# Nanobody mutations against a PrtN family protein

The target was a pyocin activator PrtN family protein from Xanthomonadaceae, or possibly one domain of it.

Target sequence: MCVAEPAASPLGPTPEALEDLLTRDLLRTYGPLIGQEELWRALGYSSLDAFRQAQLRGTVPVRVFAVENRRGKFALAQDVANWLAHQYRRSGGDRLFTFSSTQ

Starting nanobody (VHH) sequence: QVQLVESGGGLVQPGRSLRLSCAASGYGGNFALAAWYRQAPGKQRELVASIFLSGGSGYADSVKGRFTISRDNGKNTVYLQMNSLKPEDTAVYYCNVIVNDYWGQGTQVTVSS

Folding the sequences together gives this model.
């Protein structure tokens, strides 16, 4: 969806710019791995139990894996950022930032 | 269990200001991307402003220069400062964390003489 700016604007975004911003934001907050206690909140689940049920059903939207000598499950901050960028674009969010795609 | 509570709405004259707040109860400031939406009677809900955890923000063209989104990481609260309000800003304002599972009841903003 276009913003009101011209389609040929120099501010015409690429999808990598949004994912890069979100990745930097998540890396600053969590580092490269987001652990289970923070992961379900970052993915928007209402509780740890809801997250665990989604894992059992195979509906968690990012790859979740164990890390040697660590409790619980993890996801890459990059994968979470990419997924959030996708959700944001569905809500029309790419019209709000300088990096929206041209039609 | 997780609730988003919007507040700060009201009836104001054109040209005046309001500041909306959105507090997340139950869980903390792990939301990487938060936003304000609004819905006027008979219209679809529209995205107004967004903010990253780090503070980067974006705005709809209709509100650029008048509205400012901000957040307080220590309070897990997102704000919308609305200046130079116009009658077309009249709507129920909602906050959301972009994953669609958490909607509050909203706060009414009415801009009228």
């Amino acid at each position: 969806m276009c913003v009101a700016e011209p389609a040929a604007s120099p501010l015409g975004p690429t999808p990598e710019a949004l994912e890069d911003l979100l990745t930097r934001d998540l890396l600053r907050t969590y580092g490269p791995l987001i652990g289970q206690e923070e992961l379900w909140r970052a993915l928007g689940y209402s509780s740890l139990d809801a997250f665990r049920q989604a894992q059992l059903r195979g509906t968690v939207p990012v790859r979740v894996f164990a890390v040697e000598n660590r409790r619980g499950k993890f996801a890459l901050a990059q994968d979470v950022a990419n997924w959030l960028a996708h959700q944001y674009r569905r809500s029309g969010g790419d019209r709000l930032f300088t990096f929206s795609s041209t039609q | 269990q997780v609730q988003l509570v919007e507040s700060g709405g009201g009836l104001v004259q054109p040209g005046r200001s309001l500041r909306l707040s959105c507090a997340a109860s139950g869980y903390g400031g792990n939301f990487a991307l938060a936003a304000w939406y609004r819905q006027a009677p008979g219209k679809q809900r529209e995205l107004v402003a967004s903010i990253f955890l780090s503070g980067g923000s974006g705005y709809a063209d209709s509100v650029k220069g008048r509205f400012t989104i901000s957040r307080d990481n220590g309070k897990n609260t997102v704000y919308l400062q609305m200046n130079s309000l116009k009658p077309e800003d009249t709507a129920v304002y909602y906050c959301n964390v972009i994953v669609n599972d958490y909607w509050g009841q909203g706060t009414q903003v009415t801009v009228s003489s």

The site comprised helical target residues within L18–Y30, W40–L43 and W83–L96, together with loop residues including G44, Y45 and F97. All structures and binding outcomes here were computed, not measured.

Numbering ran sequentially along each chain, without an antibody scheme. Each design was compared with the template, the best design up to that point. The first template was the starting nanobody, which could not be placed confidently on the target.

## S to F at position 54, Y to L at position 59

These CDR2 mutations made a better predicted binder, which became the template. Binder F54 rested against target D25 and R28, and L59 formed a backbone-to-backbone hydrogen bond with target F97. An aromatic ring can cover arginine's long side chain, but neither mutation was tested alone.

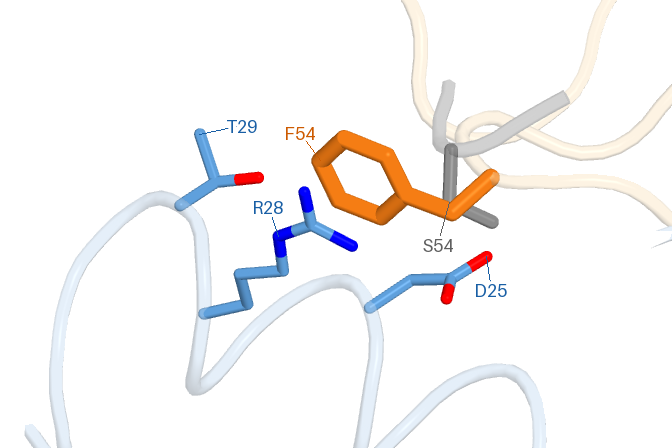
S to F at position 54 beside target D25, R28 and T29, with the old side chain gray, the new orange and target residues blue. In every panel, a dashed line is a polar contact in that particular model; a bond that most other predictions lack is treated as absent in the text.

## G to E at position 26, G to D at position 58

The result was a far poorer predicted binder, with no reliable pose. Binder G26 in CDR1 had grazed target W40, and G58 in CDR2 had skirted target L96–T98. Acidic side chains may have been unwelcome beside these largely nonpolar surfaces.

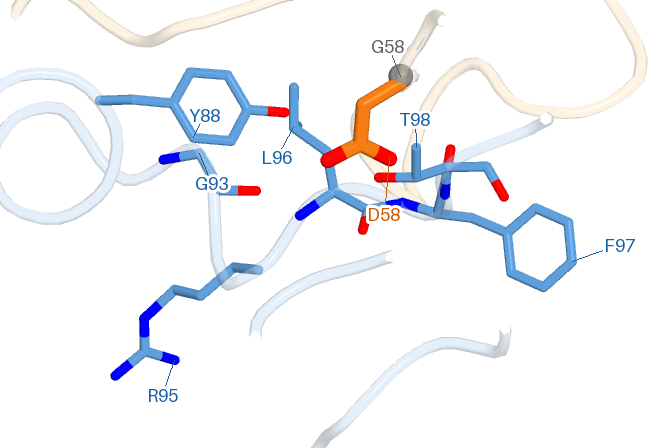
G to D at position 58, overlaid on the template pose, near target L96, F97 and T98.

## G to F at position 55, G to V at position 58

This CDR2 pair gave a much poorer predicted binder that could not be positioned confidently. The glycines had lightly contacted target S101 and L96–T98, respectively. Both replacements of binder G58 accompanied a lost pose, suggesting a need for space or backbone flexibility, although the partner mutations could have been responsible.

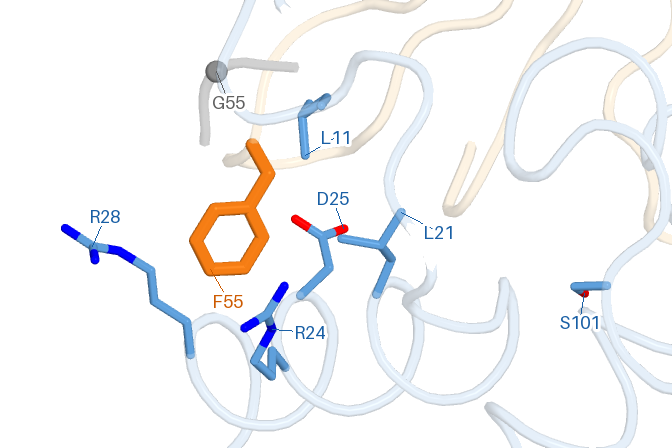
G to F at position 55 near target L21, R24, D25 and S101.

## G to R at position 26, S to D at position 57

This design was a poorer predicted binder. Binder R26 found no lasting partner in place of glycine's touch on target W40, while D57, like serine, only brushed the target loop around F97. Elsewhere, binder F52 lost its packing on target Y88, and binder L59 and K64 lost their hydrogen bond and packing with target F97.

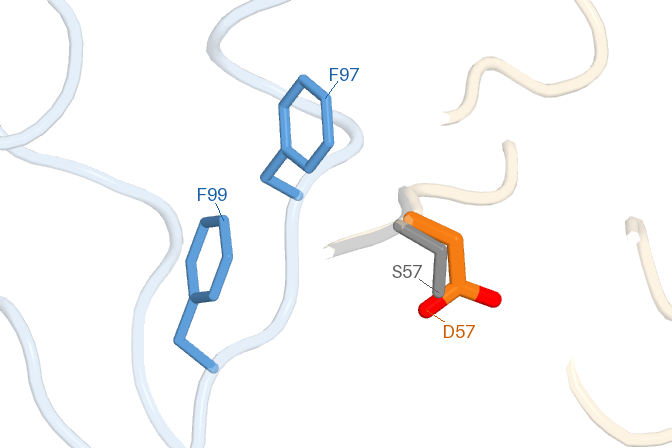
S to D at position 57 near target F97 and F99.

## Y to Q at position 27, S to W at position 50

A far poorer predicted binder resulted, without a credible pose. Binder Y27 in CDR1 had lain against target R41, and S50 in CDR2 had packed against and hydrogen-bonded to target Y88. Glutamine lacked the ring, and tryptophan was probably too large for serine's place.

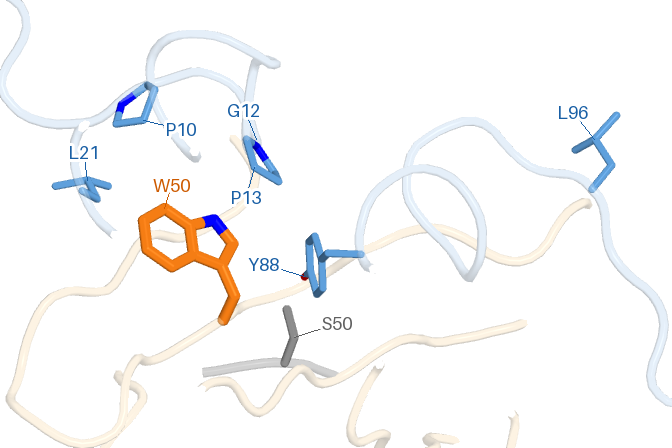
S to W at position 50 near target L21, Y88 and L96.

## I to Y at position 98, D to A at position 101

These CDR3 mutations produced a much poorer predicted binder whose placement was uncertain. Binder I98 had nestled against target Q87 and Y88, whereas D101 had only grazed target G44. Tyrosine may have crowded the helix, though the lost aspartate could also have mattered.

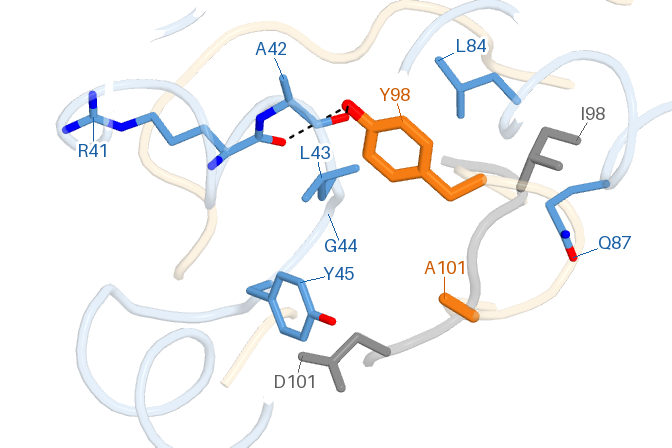
I to Y at position 98 and D to A at position 101 near target L43, G44, L84 and Q87.

## N to F at position 30, F to W at position 54

The design was a poorer predicted binder, and its pose shifted. Binder position 30 traded a faint contact with target Y30 for one with R41. Binder W54 left target R28 and packed against L22, D25, L26 and L84. Burying the larger ring may have cost other contacts: binder L53 lost its packing on target D25, and L59 and K64 their interactions with target F97.

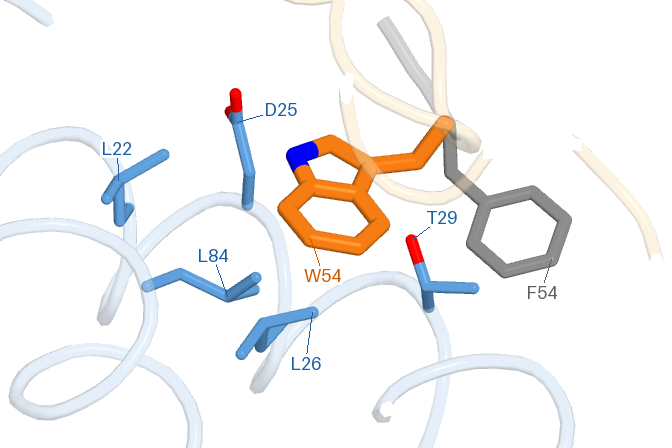
F to W at position 54, with the old binder overlaid on the new pose, near target L22, D25, L26 and L84.

## F to W at position 52, F to L at position 54

Together these yielded a far poorer predicted binder with no dependable pose. Binder F52 had occupied a hydrophobic patch of target L18, L21, L22 and Y88, which tryptophan may have overfilled. Leucine also removed the ring that had covered target D25 and R28.

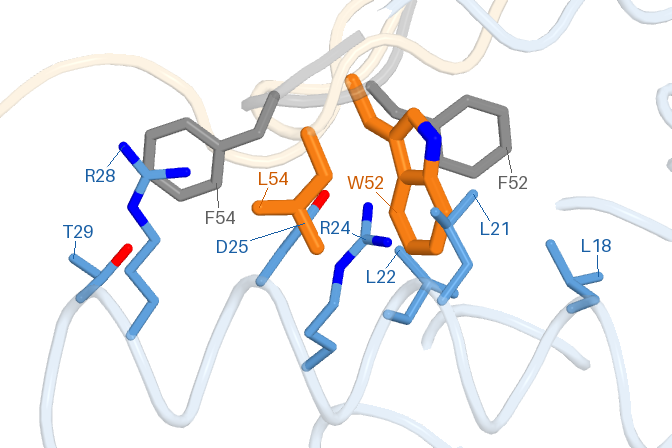
F to W at position 52 and F to L at position 54, overlaid on the template pose, near target L18, L21, L22, D25 and R28.

## L to I at position 33, V to G at position 99

This pair made a better predicted binder and was carried forward. In CDR1, I33 kept leucine's contact with target Y88 and added L22. In CDR3, G99 only skimmed target G44, W83 and Q87, where valine had packed. Removing that bulk may have let the loop settle, since binder D101 gained a backbone-to-backbone hydrogen bond with target G44. Binder L53 lost its backbone hydrogen bond to target D25.

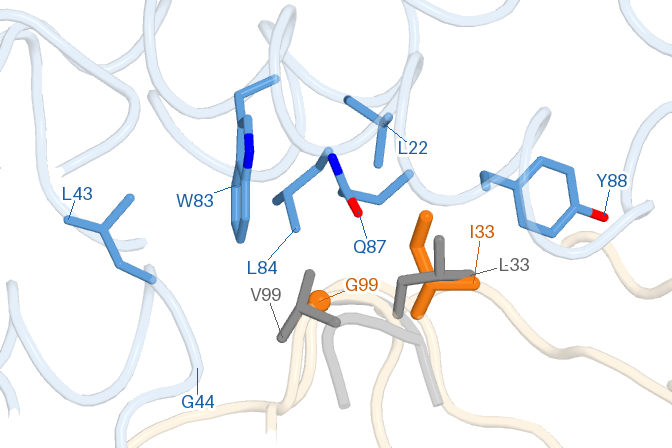
L to I at position 33 and V to G at position 99 near target L22, G44, W83, Q87 and Y88.

## F to Y at position 54, Y to H at position 102

The design was a comparable predicted binder, so the template stayed. Binder Y54 retained the ring contacts and added a hydrogen bond to target T29. In CDR3, H102 lost tyrosine's packing on target Y45 and S46, and the D101 bond to target G44 disappeared. Gains and losses may have cancelled.

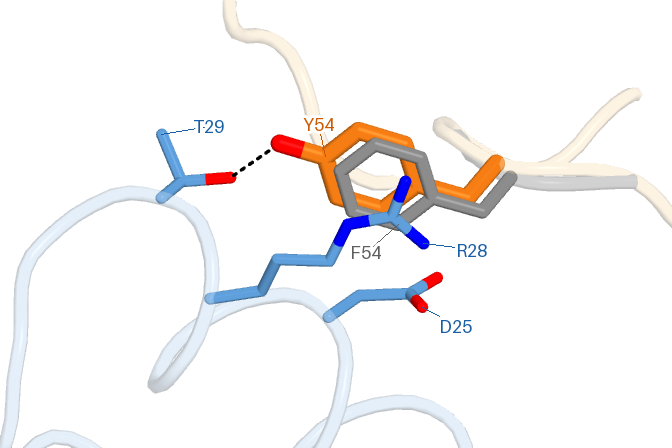
F to Y at position 54 beside target D25, R28 and T29.

## S to L at position 50, N to H at position 100

These mutations gave a much poorer predicted binder, lacking a trustworthy pose. Leucine could not reproduce the hydrogen bond from binder S50 to target Y88, while N100 had only brushed target G44. Together with the tryptophan variant, this suggested that position 50 needed a small polar residue, although neither substitution was isolated.

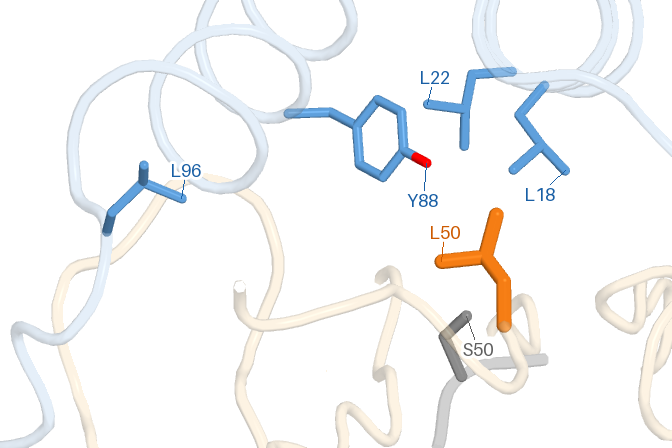
S to L at position 50 near target L18, L22, Y88 and L96.

## F to S at position 54, L to Y at position 59

Restoring these starting residues made neither a better nor a poorer predicted binder, and the template was kept. Binder S54 replaced the ring's packing with a backbone hydrogen bond to target D25. Y59 grazed target L96, as leucine by then did. With I33 and G99 present, the first two mutations appeared dispensable.

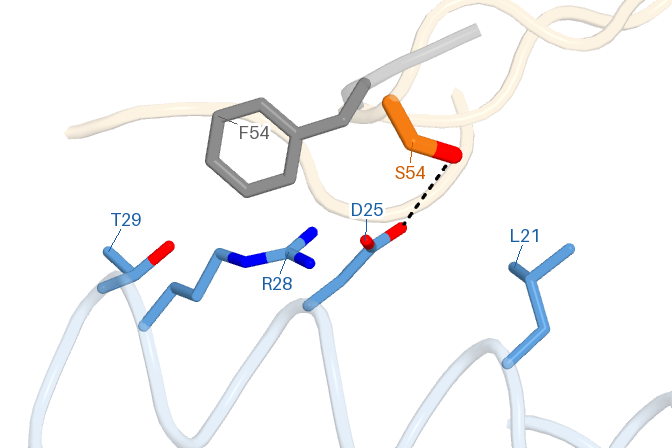
F to S at position 54 near target D25, R28 and T29.

## Y to D at position 27, L to W at position 59

The outcome was a poorer predicted binder. Binder D27 formed a salt bridge with target R41, and W59 went from leucine's marginal contact to packing along target F97–F99, with a backbone hydrogen bond to F97. The added contacts did not explain the result, but losing the Y27 ring or the D101 bond to target G44 may have outweighed them.

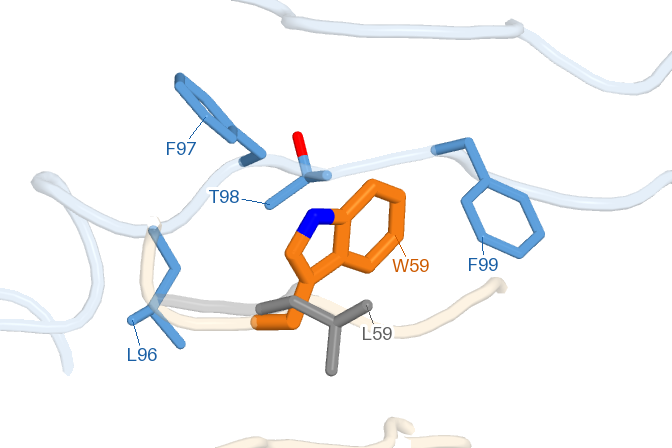
L to W at position 59 near target L96, F97, T98 and F99.

## L to V at position 59, Y to T at position 102

This was an equivalent predicted binder and was not adopted. Binder V59 still only brushed target L96. T102 gave up tyrosine's contacts with target Y45 and S46, and the D101 bond was again lost. New packing of binder N30 on target T29 and binder F52 on target F99 perhaps compensated.

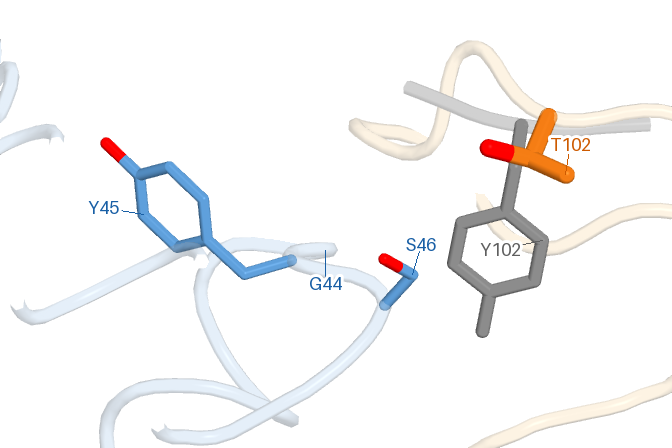
Y to T at position 102 near target G44, Y45 and S46.

## A to V at position 34, N to T at position 100

The combination was a better predicted binder and became the template. Binder position 34 had no persistent target contact before or after, so any effect was presumably indirect. The compact, branched T100 packed against target G44, which asparagine had only grazed. Binder Y27 and L53 gained hydrogen bonds to target Y30 and D25, and Y102 reached target G44. Binder V2 lost its interactions with target W40 and S46, and D101 its backbone bond.

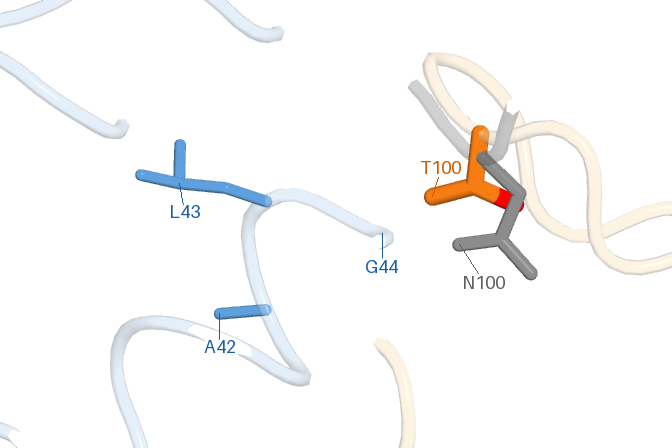
N to T at position 100 near target A42, L43 and G44.

## S to D at position 57, L to V at position 59

These mutations left a similar predicted binder, and the template was unchanged. Both binder positions remained at the fringe of target L96–T98, while binder F54 gained a backbone hydrogen bond to target D25. Tolerance of D57 here hinted that R26 had caused the earlier decline, although the templates differed.

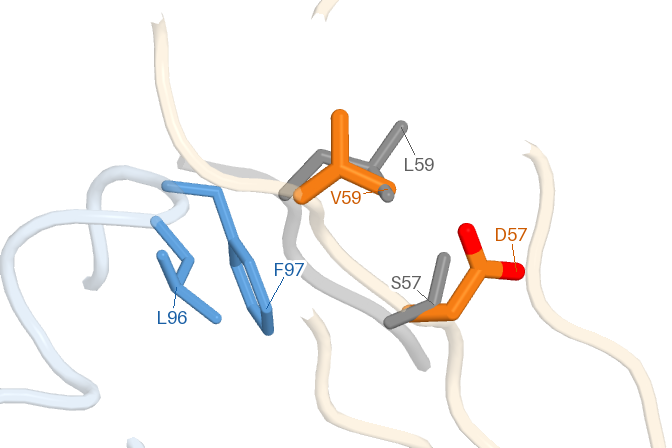
S to D at position 57 and L to V at position 59 near target L96 and F97.

## N to G at position 30, G to I at position 56

This design was a poorer predicted binder. Binder G30 still grazed target Y30, while I56 packed against target L21 and F97, where glycine had only brushed L21. The added bulk may have driven the accompanying pose shift, in which binder Y27 exchanged its hydrogen bond to target Y30 for one to the R41 backbone, and binder L53 lost its bond to target D25.

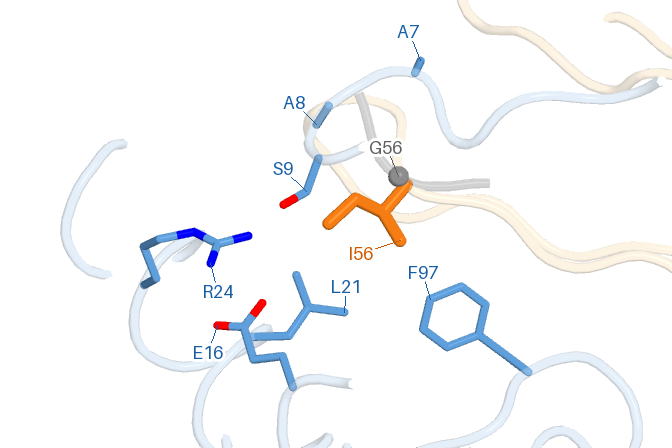
G to I at position 56 near target L21, R24 and F97.

## What the predictions favored

The best design carried I33, V34, F54, L59, G99 and T100. It was a far better predicted binder than the start, with a confidently modelled interface.

Final sequence: QVQLVESGGGLVQPGRSLRLSCAASGYGGNFAIVAWYRQAPGKQRELVASIFLFGGSGLADSVKGRFTISRDNGKNTVYLQMNSLKPEDTAVYYCNVIGTDYWGQGTQVTVSS

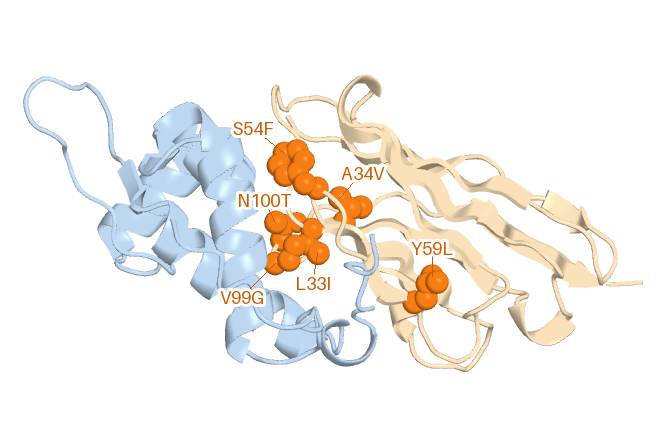
The final complex, with the target pale blue, the binder pale orange and mutated side chains as orange spheres.

The predictions favored a hydrophobic center around target L18, L21, L22 and Y88, met by phenylalanine at binder position 52 and isoleucines at 33 and 98. Small, polar S50 hydrogen-bonded to target Y88. Around this center, binder L47 covered target L96, L53 held target D25, and aromatic Y27 engaged target Y30 and R41. In CDR3, glycine at 99 and threonine at 100 suited the surface near target G44.

Binder positions 54, 57, 59 and 102 accepted several residues, although tryptophan at 54 or 59 appeared only in poorer predicted binders. The predictions disfavored designs that enlarged binder positions 50, 52 or 98, removed the Y27 ring, or replaced the glycines at 26, 55, 56 or 58. Because mutations came in pairs, each preference remained an inference.